The target is an L,D-TPase catalytic domain-containing protein.

Target sequence: MNPIPQRKIIIRRSSRQLELYDGNRLLASYPCAVGKNATPTPIGSYAVATKIMNPGGAFGSRWLGLSLPDYGIHGTNKPSSIGTQASLGCIRMHNHQVEALYNQVGVGTPVIITE

Starting minibinder sequence: DPLLDFDYKNFDPDDEEEKRKFIEKYRDPFLNATDEEIEKMRKALSKDDFVMFLVSFREYKRLIKIYDKENQ

Modelled complex:
Amino acid sequence: MNPIPQRKIIIRRSSRQLELYDGNRLLASYPCAVGKNATPTPIGSYAVATKIMNPGGAFGSRWLGLSLPDYGIHGTNKPSSIGTQASLGCIRMHNHQVEALYNQVGVGTPVIITE
Amino acid sequence: DPLLDFDYKNFDPDDEEEKRKFIEKYRDPFLNATDEEIEKMRKALSKDDFVMFLVSFREYKRLIKIYDKENQ
Repeated sequence: MNPIPQRKIIIRRSSRQLELYDGNRLLASYPCAVGKNATPTPIGSYAVATKIMNPGGAFGSRWLGLSLPDYGIHGTNKPSSIGTQASLGCIRMHNHQVEALYNQVGVGTPVIITE
Repeated sequence: DPLLDFDYKNFDPDDEEEKRKFIEKYRDPFLNATDEEIEKMRKALSKDDFVMFLVSFREYKRLIKIYDKENQ
């Protein structure tokens, strides 16, 4: 029997970590870039609204759009920014890690952005 | 058409020379874009590319506003 997908994503701005859960069980934690102080990644409760493969360029290999318009979790062509407050609001991940995340979540997966 | 000509996938906003060139060429097209110009982009791009264009368009309008605040 395949695991029941009760998955959620928690993004912690203070530690620049994106956590993937199955219920209460932590499956993985990935470093990420979050927004600069002037363009903060907004705290709130959202969901994955869109999924795009190979958006390319600055967006890297995957796009997971949030229910907050024009914000998303995506790859990068600037991996040195991962772990920092470097973005204009979106959440950046290493390409291979966002590819793994992409395969484990769907439209409707909760995405909670907090400190 | 400046919006069609902008390489939104390959622009590096953290490179100071690319940022300066972007601001010089694209401030007015980005800040003054009309609904008709955005619709032209929707018709010219694939569905997925248009989504990524809109994300970039809105992100880089924020970049312009920050740059302008910091420099004048």

All structures here are computer models, and every effect on binding is predicted from them rather than measured.

## Design 1: R58 and R62

In the binder's third helix, R58 forms a salt bridge with target D70, and R62 hydrogen-bonds to the backbone of target L88. What happens with R58->Y and R62->G together?

Result: Predicted binding is sharply reduced, and the starting design remains the parent. The variant cannot be placed reliably on the target. Losing both arginines' contacts may be responsible, and glycine tends to destabilize helices, but the two effects cannot be separated here.

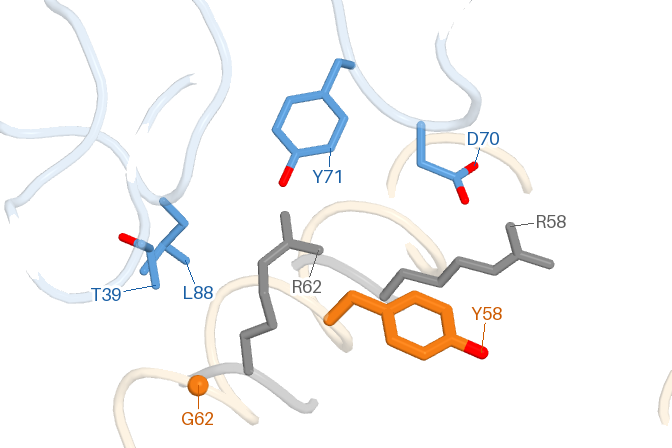
R58->Y and R62->G are overlaid on the parent's pose, with old side chains gray, new ones orange, and target T39, D70, Y71 and L88 blue. In every panel, a dashed line is a polar contact in that particular model; the text goes by what most predictions agree on, which may be fewer bonds.

## Design 2: Y8

Binder Y8 sits in a loop and makes no consistent contact with the target. Does removing its hydroxyl with Y8->F matter?

Result: The mutation is predicted to be helpful, and this design becomes the parent. F8 just grazes target F59. A less polar ring may suit that hydrophobic neighbor, though so light a contact hardly explains the gain.

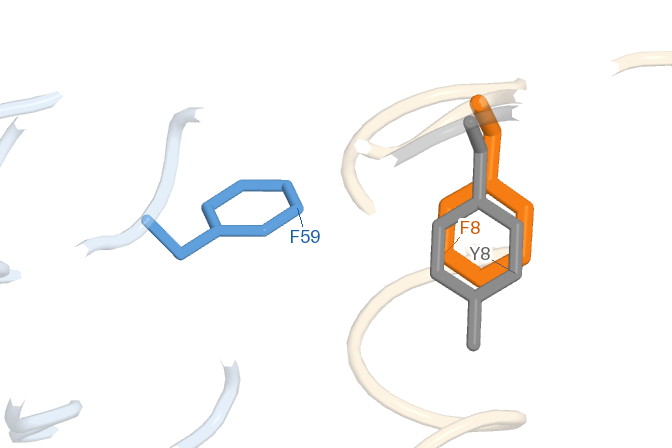
Y8->F is shown beside target F59.

## Design 3: K9 and D48

Binder loop residue K9 hydrogen-bonds to the target backbone at P55 and A58, while D48 in helix 3 rests against target I52. How do the charge-preserving mutations K9->R and D48->E fare?

Result: The pair underperforms the parent in silico and is dropped. R9 keeps both hydrogen bonds and adds contact with target G56, and E48 still meets I52. These contacts do not explain the decline, which could come from either mutation.

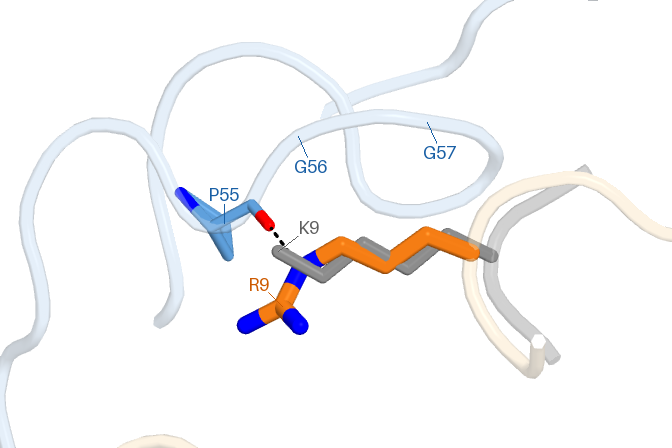
K9->R is shown with target P55, G56 and G57.

## Design 4: M52 and R62

In helix 3, binder M52 nestles among target P55, F59 and W63. In this parent, binder R62 touches target T39 and hydrogen-bonds to Y71 and the L88 backbone. What follows from M52->W with R62->I?

Result: The combination is predicted to be strongly deleterious, so the parent stands. No trustworthy bound arrangement emerges. Tryptophan may be too bulky for the methionine's space, but this design alone cannot assign the blame.

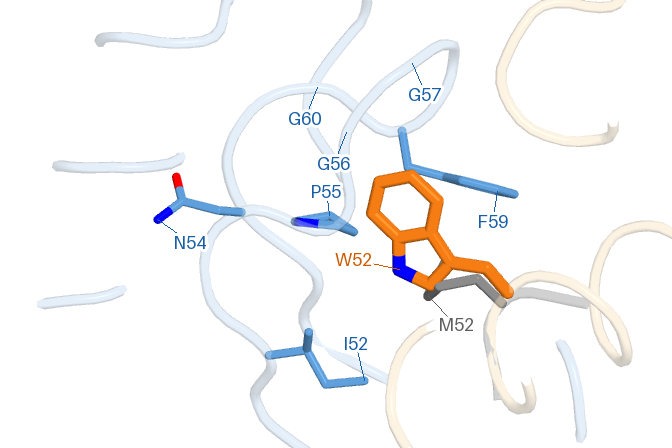
M52->W is overlaid on the parent's pose near target I52, P55 and F59.

## Design 5: V55

Binder V55, in helix 3, lies against target W63 and D70. What is the effect of a larger, aromatic side chain, V55->Y?

Result: Predicted binding is reduced, and valine stays. Y55 retains both neighbors and reaches target Y71, while binder R62 gains a salt bridge to D70. The added contacts bring no net benefit, perhaps because the ring fits awkwardly at a site suited to a compact nonpolar group.

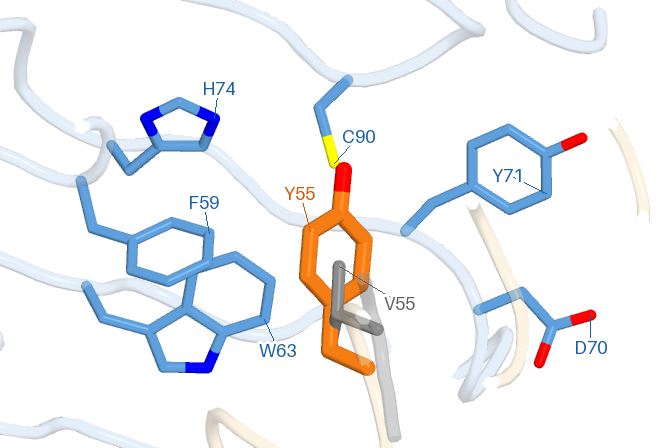
V55->Y is shown among target F59, W63, D70 and Y71.

## Design 6: S56 and E59

Along binder helix 3, S56 only brushes target F59, and E59 leans on target L88. What do S56->A and E59->M do together?

Result: This design outperforms the parent in silico, and both mutations carry forward. A56 remains a marginal contact, but binder M59 now touches both target F59 and L88, and binder M52 gains contact with target I52. Replacing a carboxylate with methionine plausibly suits this hydrophobic surface, and alanine favors helices. Neither mutation can be credited individually.

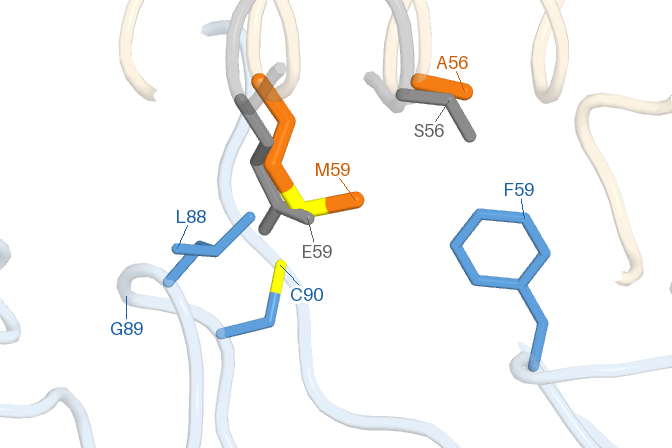
S56->A and E59->M are shown with target F59, L88, G89 and C90.

## Design 7: D12

Binder loop residue D12 forms a salt bridge with target K78. How does the interface respond to D12->S?

Result: The mutation is predicted to be harmful and is not kept. S12 scarcely reaches K78, and nearby binder D14 also loses its salt bridges to target K36 and K78. This suggests that the two aspartates cooperate to hold the loop against the lysines.

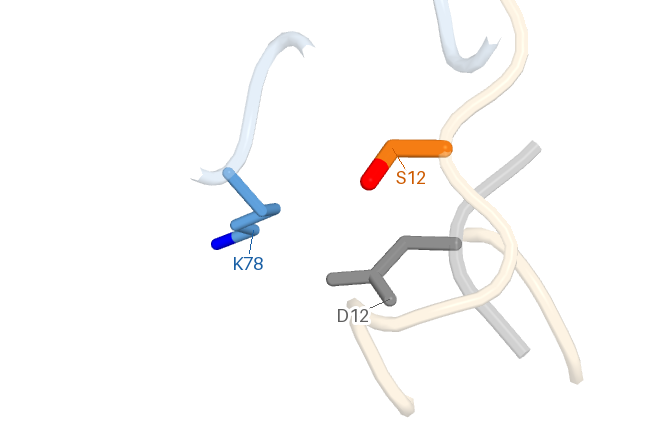
D12->S is shown beside target K78.

## Design 8: M52

Binder M52 now contacts target I52, P55, F59 and W63. What happens when M52->R places a positive charge here?

Result: The design underperforms in silico, so methionine remains. R52 still touches P55 and hydrogen-bonds to the target backbone at M53 and N54, but it leaves I52, F59 and W63. The binder shifts, and although some contacts form elsewhere, its K9 loses both hydrogen bonds to the target backbone. The new polar contacts probably cannot make up for the lost hydrophobic packing and loop attachment.

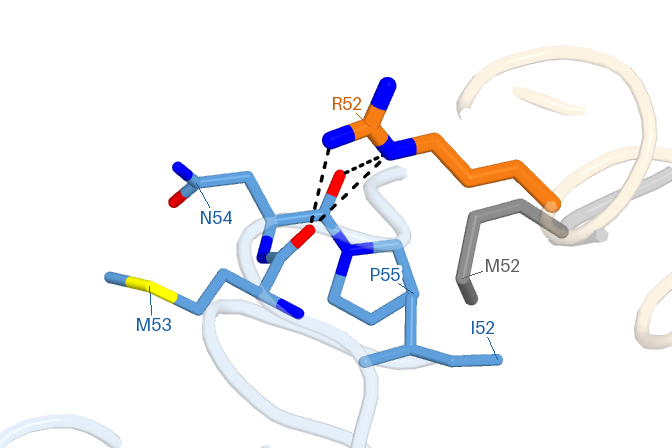
M52->R is shown near target I52, M53, N54 and P55, with the parent overlaid on the new pose.

## Design 9: R62

In the current parent, binder R62 forms a salt bridge with target D70. What comes of R62->M, which keeps a long side chain but removes the charge?

Result: Predicted binding is improved, making this the new parent. M62 settles against target T39. Binder R58 trades its own D70 salt bridge for hydrogen bonds to target Y71 and the D70 backbone, and binder V55 gains contact with target F59. Removing one of two neighboring arginines may free the other to adopt a more favorable position.

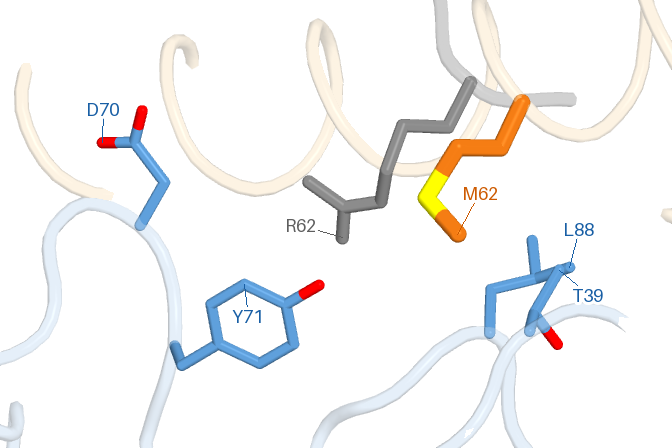
R62->M is shown with target T39, D70, Y71 and L88.

## Design 10: V55

Binder V55 now sits against target F59, W63 and D70. How does V55->N, similar in size but polar, compare?

Result: It is predicted to be deleterious, and the parent is retained. N55 keeps W63 and D70 as neighbors and adds a hydrogen bond to the D70 backbone, but loses F59. That bond may not repay the cost of taking an amide out of water. Together with the tyrosine variant, this points to a preference for a small hydrophobic residue.

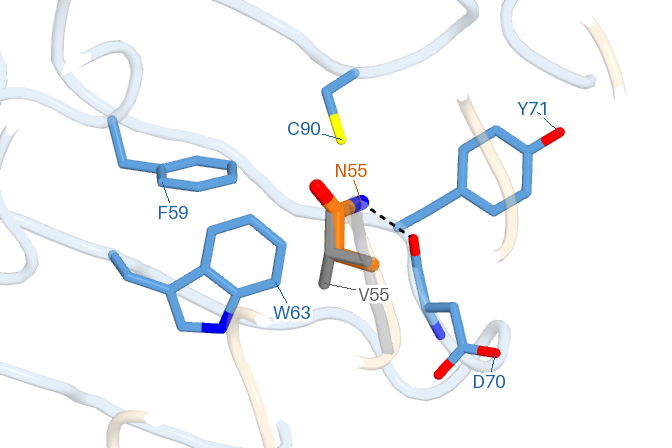
V55->N is shown among target F59, W63, D70 and Y71.

## Design 11: D48

Binder D48, in helix 3, touches target I52. Does reversing its charge with D48->R make a difference?

Result: Predicted binding is greatly reduced, and aspartate stays. R48 still touches I52, so the contacts leave the loss unexplained. Charge or length could matter. Length would also fit the earlier glutamate variant, though that design carries a second mutation.

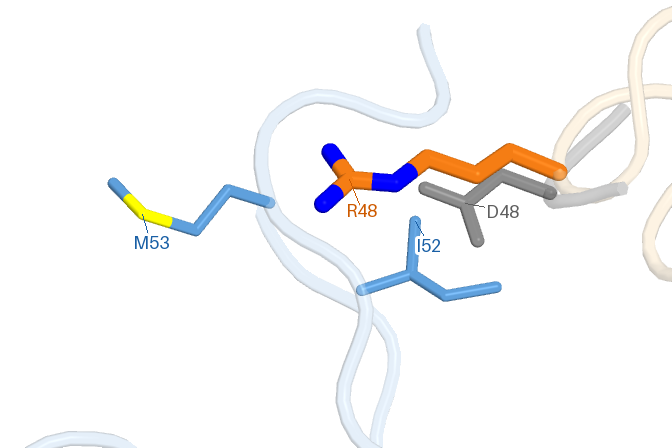
D48->R is shown beside target I52 and M53.

## Design 12: D14 and M52

Binder loop residue D14 forms salt bridges with target K36 and K78, while binder M52 covers target P55, F59 and W63. What is the effect of combining D14->Y and M52->V?

Result: The design underperforms by a wide margin in silico and is set aside. Y14 touches K78 and hydrogen-bonds to target R92, but the salt bridges are gone. The shorter V52 no longer reaches W63. Binder K9 exchanges its usual hydrogen bonds for one to target G57, and binder R58 loses its bond to target Y71. Both mutated sites give up contacts, so either could contribute.

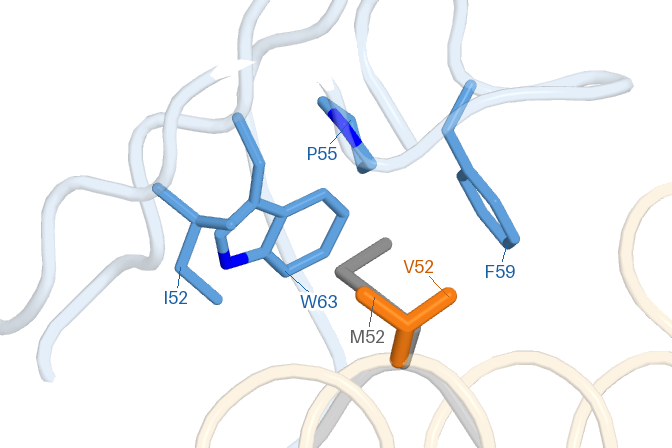
M52->V is shown with target I52, P55, F59 and W63.

## Design 13: R58

Binder R58 lies along target D70 and Y71, hydrogen-bonding to Y71 and to the backbones of D70 and L88. What does the nonpolar replacement R58->I do?

Result: It is predicted to be very harmful, so arginine is kept. I58 retains only contact with D70. Isoleucine has neither arginine's reach nor its side-chain hydrogen-bond donors, which likely explains the loss. The absence of R58 may also account for much of the outcome in Design 1.

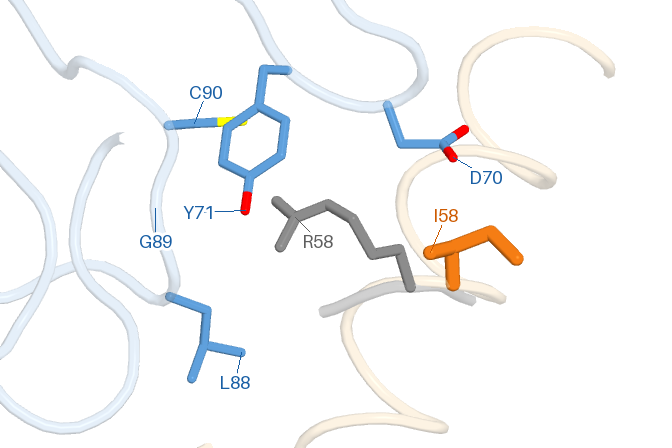
R58->I is shown with target D70, Y71 and L88.

## Design 14: D14

Binder D14 pairs with target K36 and K78 in the parent. How does D14->Y fare by itself, with binder M52 intact?

Result: Predicted binding is again greatly reduced, and the mutation is discarded. Y14 rests on target R92 and hydrogen-bonds to it and to the backbone of target A86. These contacts appear to be a poor substitute for a negative charge between two lysines. Since D14->Y alone causes a large predicted loss, Design 12 says little about the cost of M52->V.

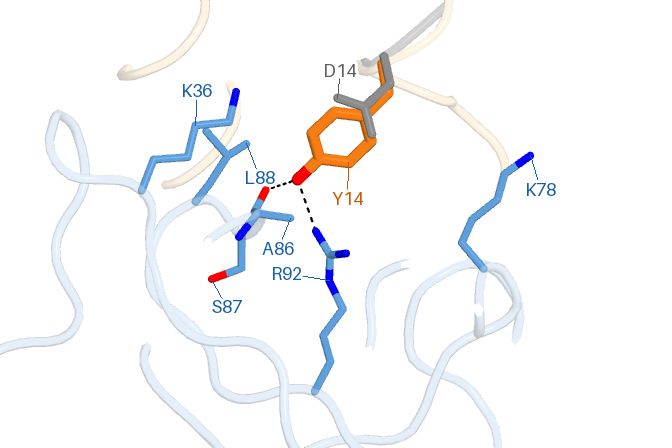
D14->Y is shown with target K36, K78, A86 and R92.

## Design 15: E37

Binder E37, in helix 2, has no lasting contact with the target. What happens when E37->D shortens it?

Result: The mutation is predicted to be essentially neutral, and the parent keeps E37. D37 also makes no regular target contact, consistent with a conservative change outside the interface.

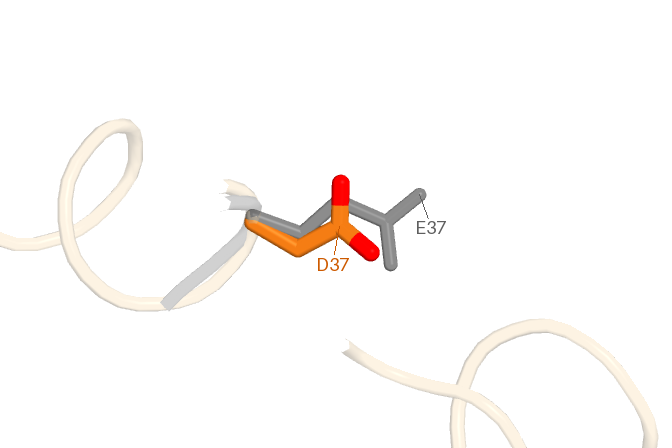
E37->D is shown with no target residue close enough to draw.

## Design 16: M52

Binder M52 rests on target P55, F59 and W63. What does M52->W do as a single mutation?

Result: It is predicted to be severely deleterious, and the parent stands. As in Design 4, the model finds no dependable placement for the binder, this time with tryptophan as the only change from the parent. A large, rigid ring probably cannot fit where flexible methionine does.

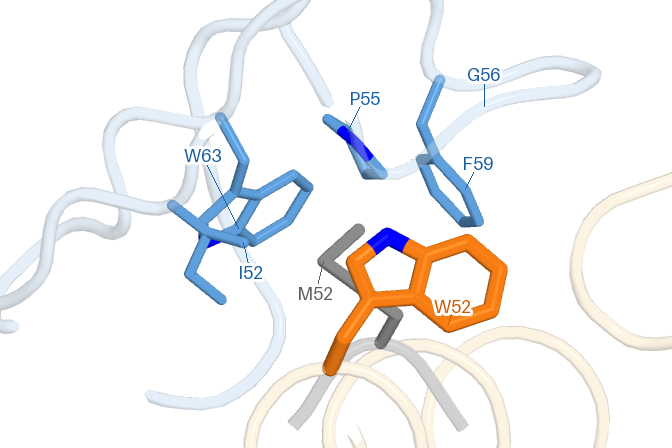
M52->W is shown with target I52, P55, F59 and W63.

## Which design comes out best?

Design 9 is the overall best, far outperforming the starting design in silico, with a confidently modelled interface. It carries Y8->F, S56->A, E59->M and R62->M.

Final sequence: DPLLDFDFKNFDPDDEEEKRKFIEKYRDPFLNATDEEIEKMRKALSKDDFVMFLVAFRMYKMLIKIYDKENQ

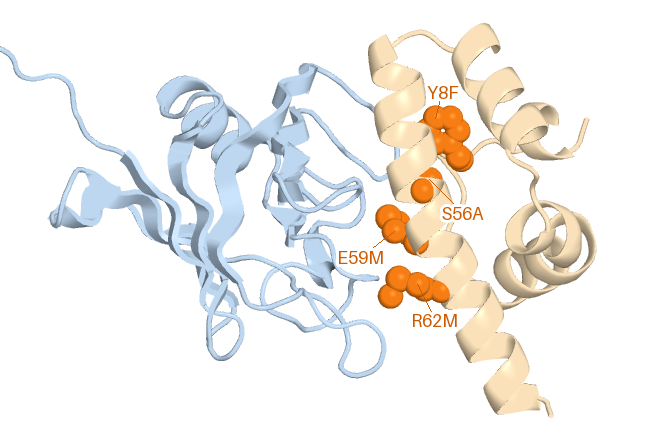
The final complex is shown with the target pale blue, the binder pale orange, and side chains that differ from the start as orange spheres.

## What does this target want from a binder?

The predictions favor a hydrophobic face on helix 3 with carefully sized side chains. Binder position 52 suits a flexible methionine against target P55, F59 and W63, and position 55 a compact valine against F59, W63 and D70. Binder M59 and Y60 cover target L88, while binder M62 meets target T39. From the loop, binder F8 adds a nonpolar ring against target F59.

Around this face, the predictions favor specific polar anchors. Binder D12 and D14 supply negative charge toward target K36 and K78, and binder K9 hydrogen-bonds to the target backbone at P55 and A58. Binder R58 provides the reach and donors to engage target Y71 and the backbones of D70 and L88. Beside target I52, the best design keeps D48 and V51.

The changes to avoid, according to the models, are tryptophan or arginine at binder position 52, bulky or polar residues at 55, arginine at 48, and removal of D12, D14 or R58. An extra hydrogen bond is not enough to improve predicted binding in these designs when it comes at the expense of the central hydrophobic packing or the loop's salt bridges.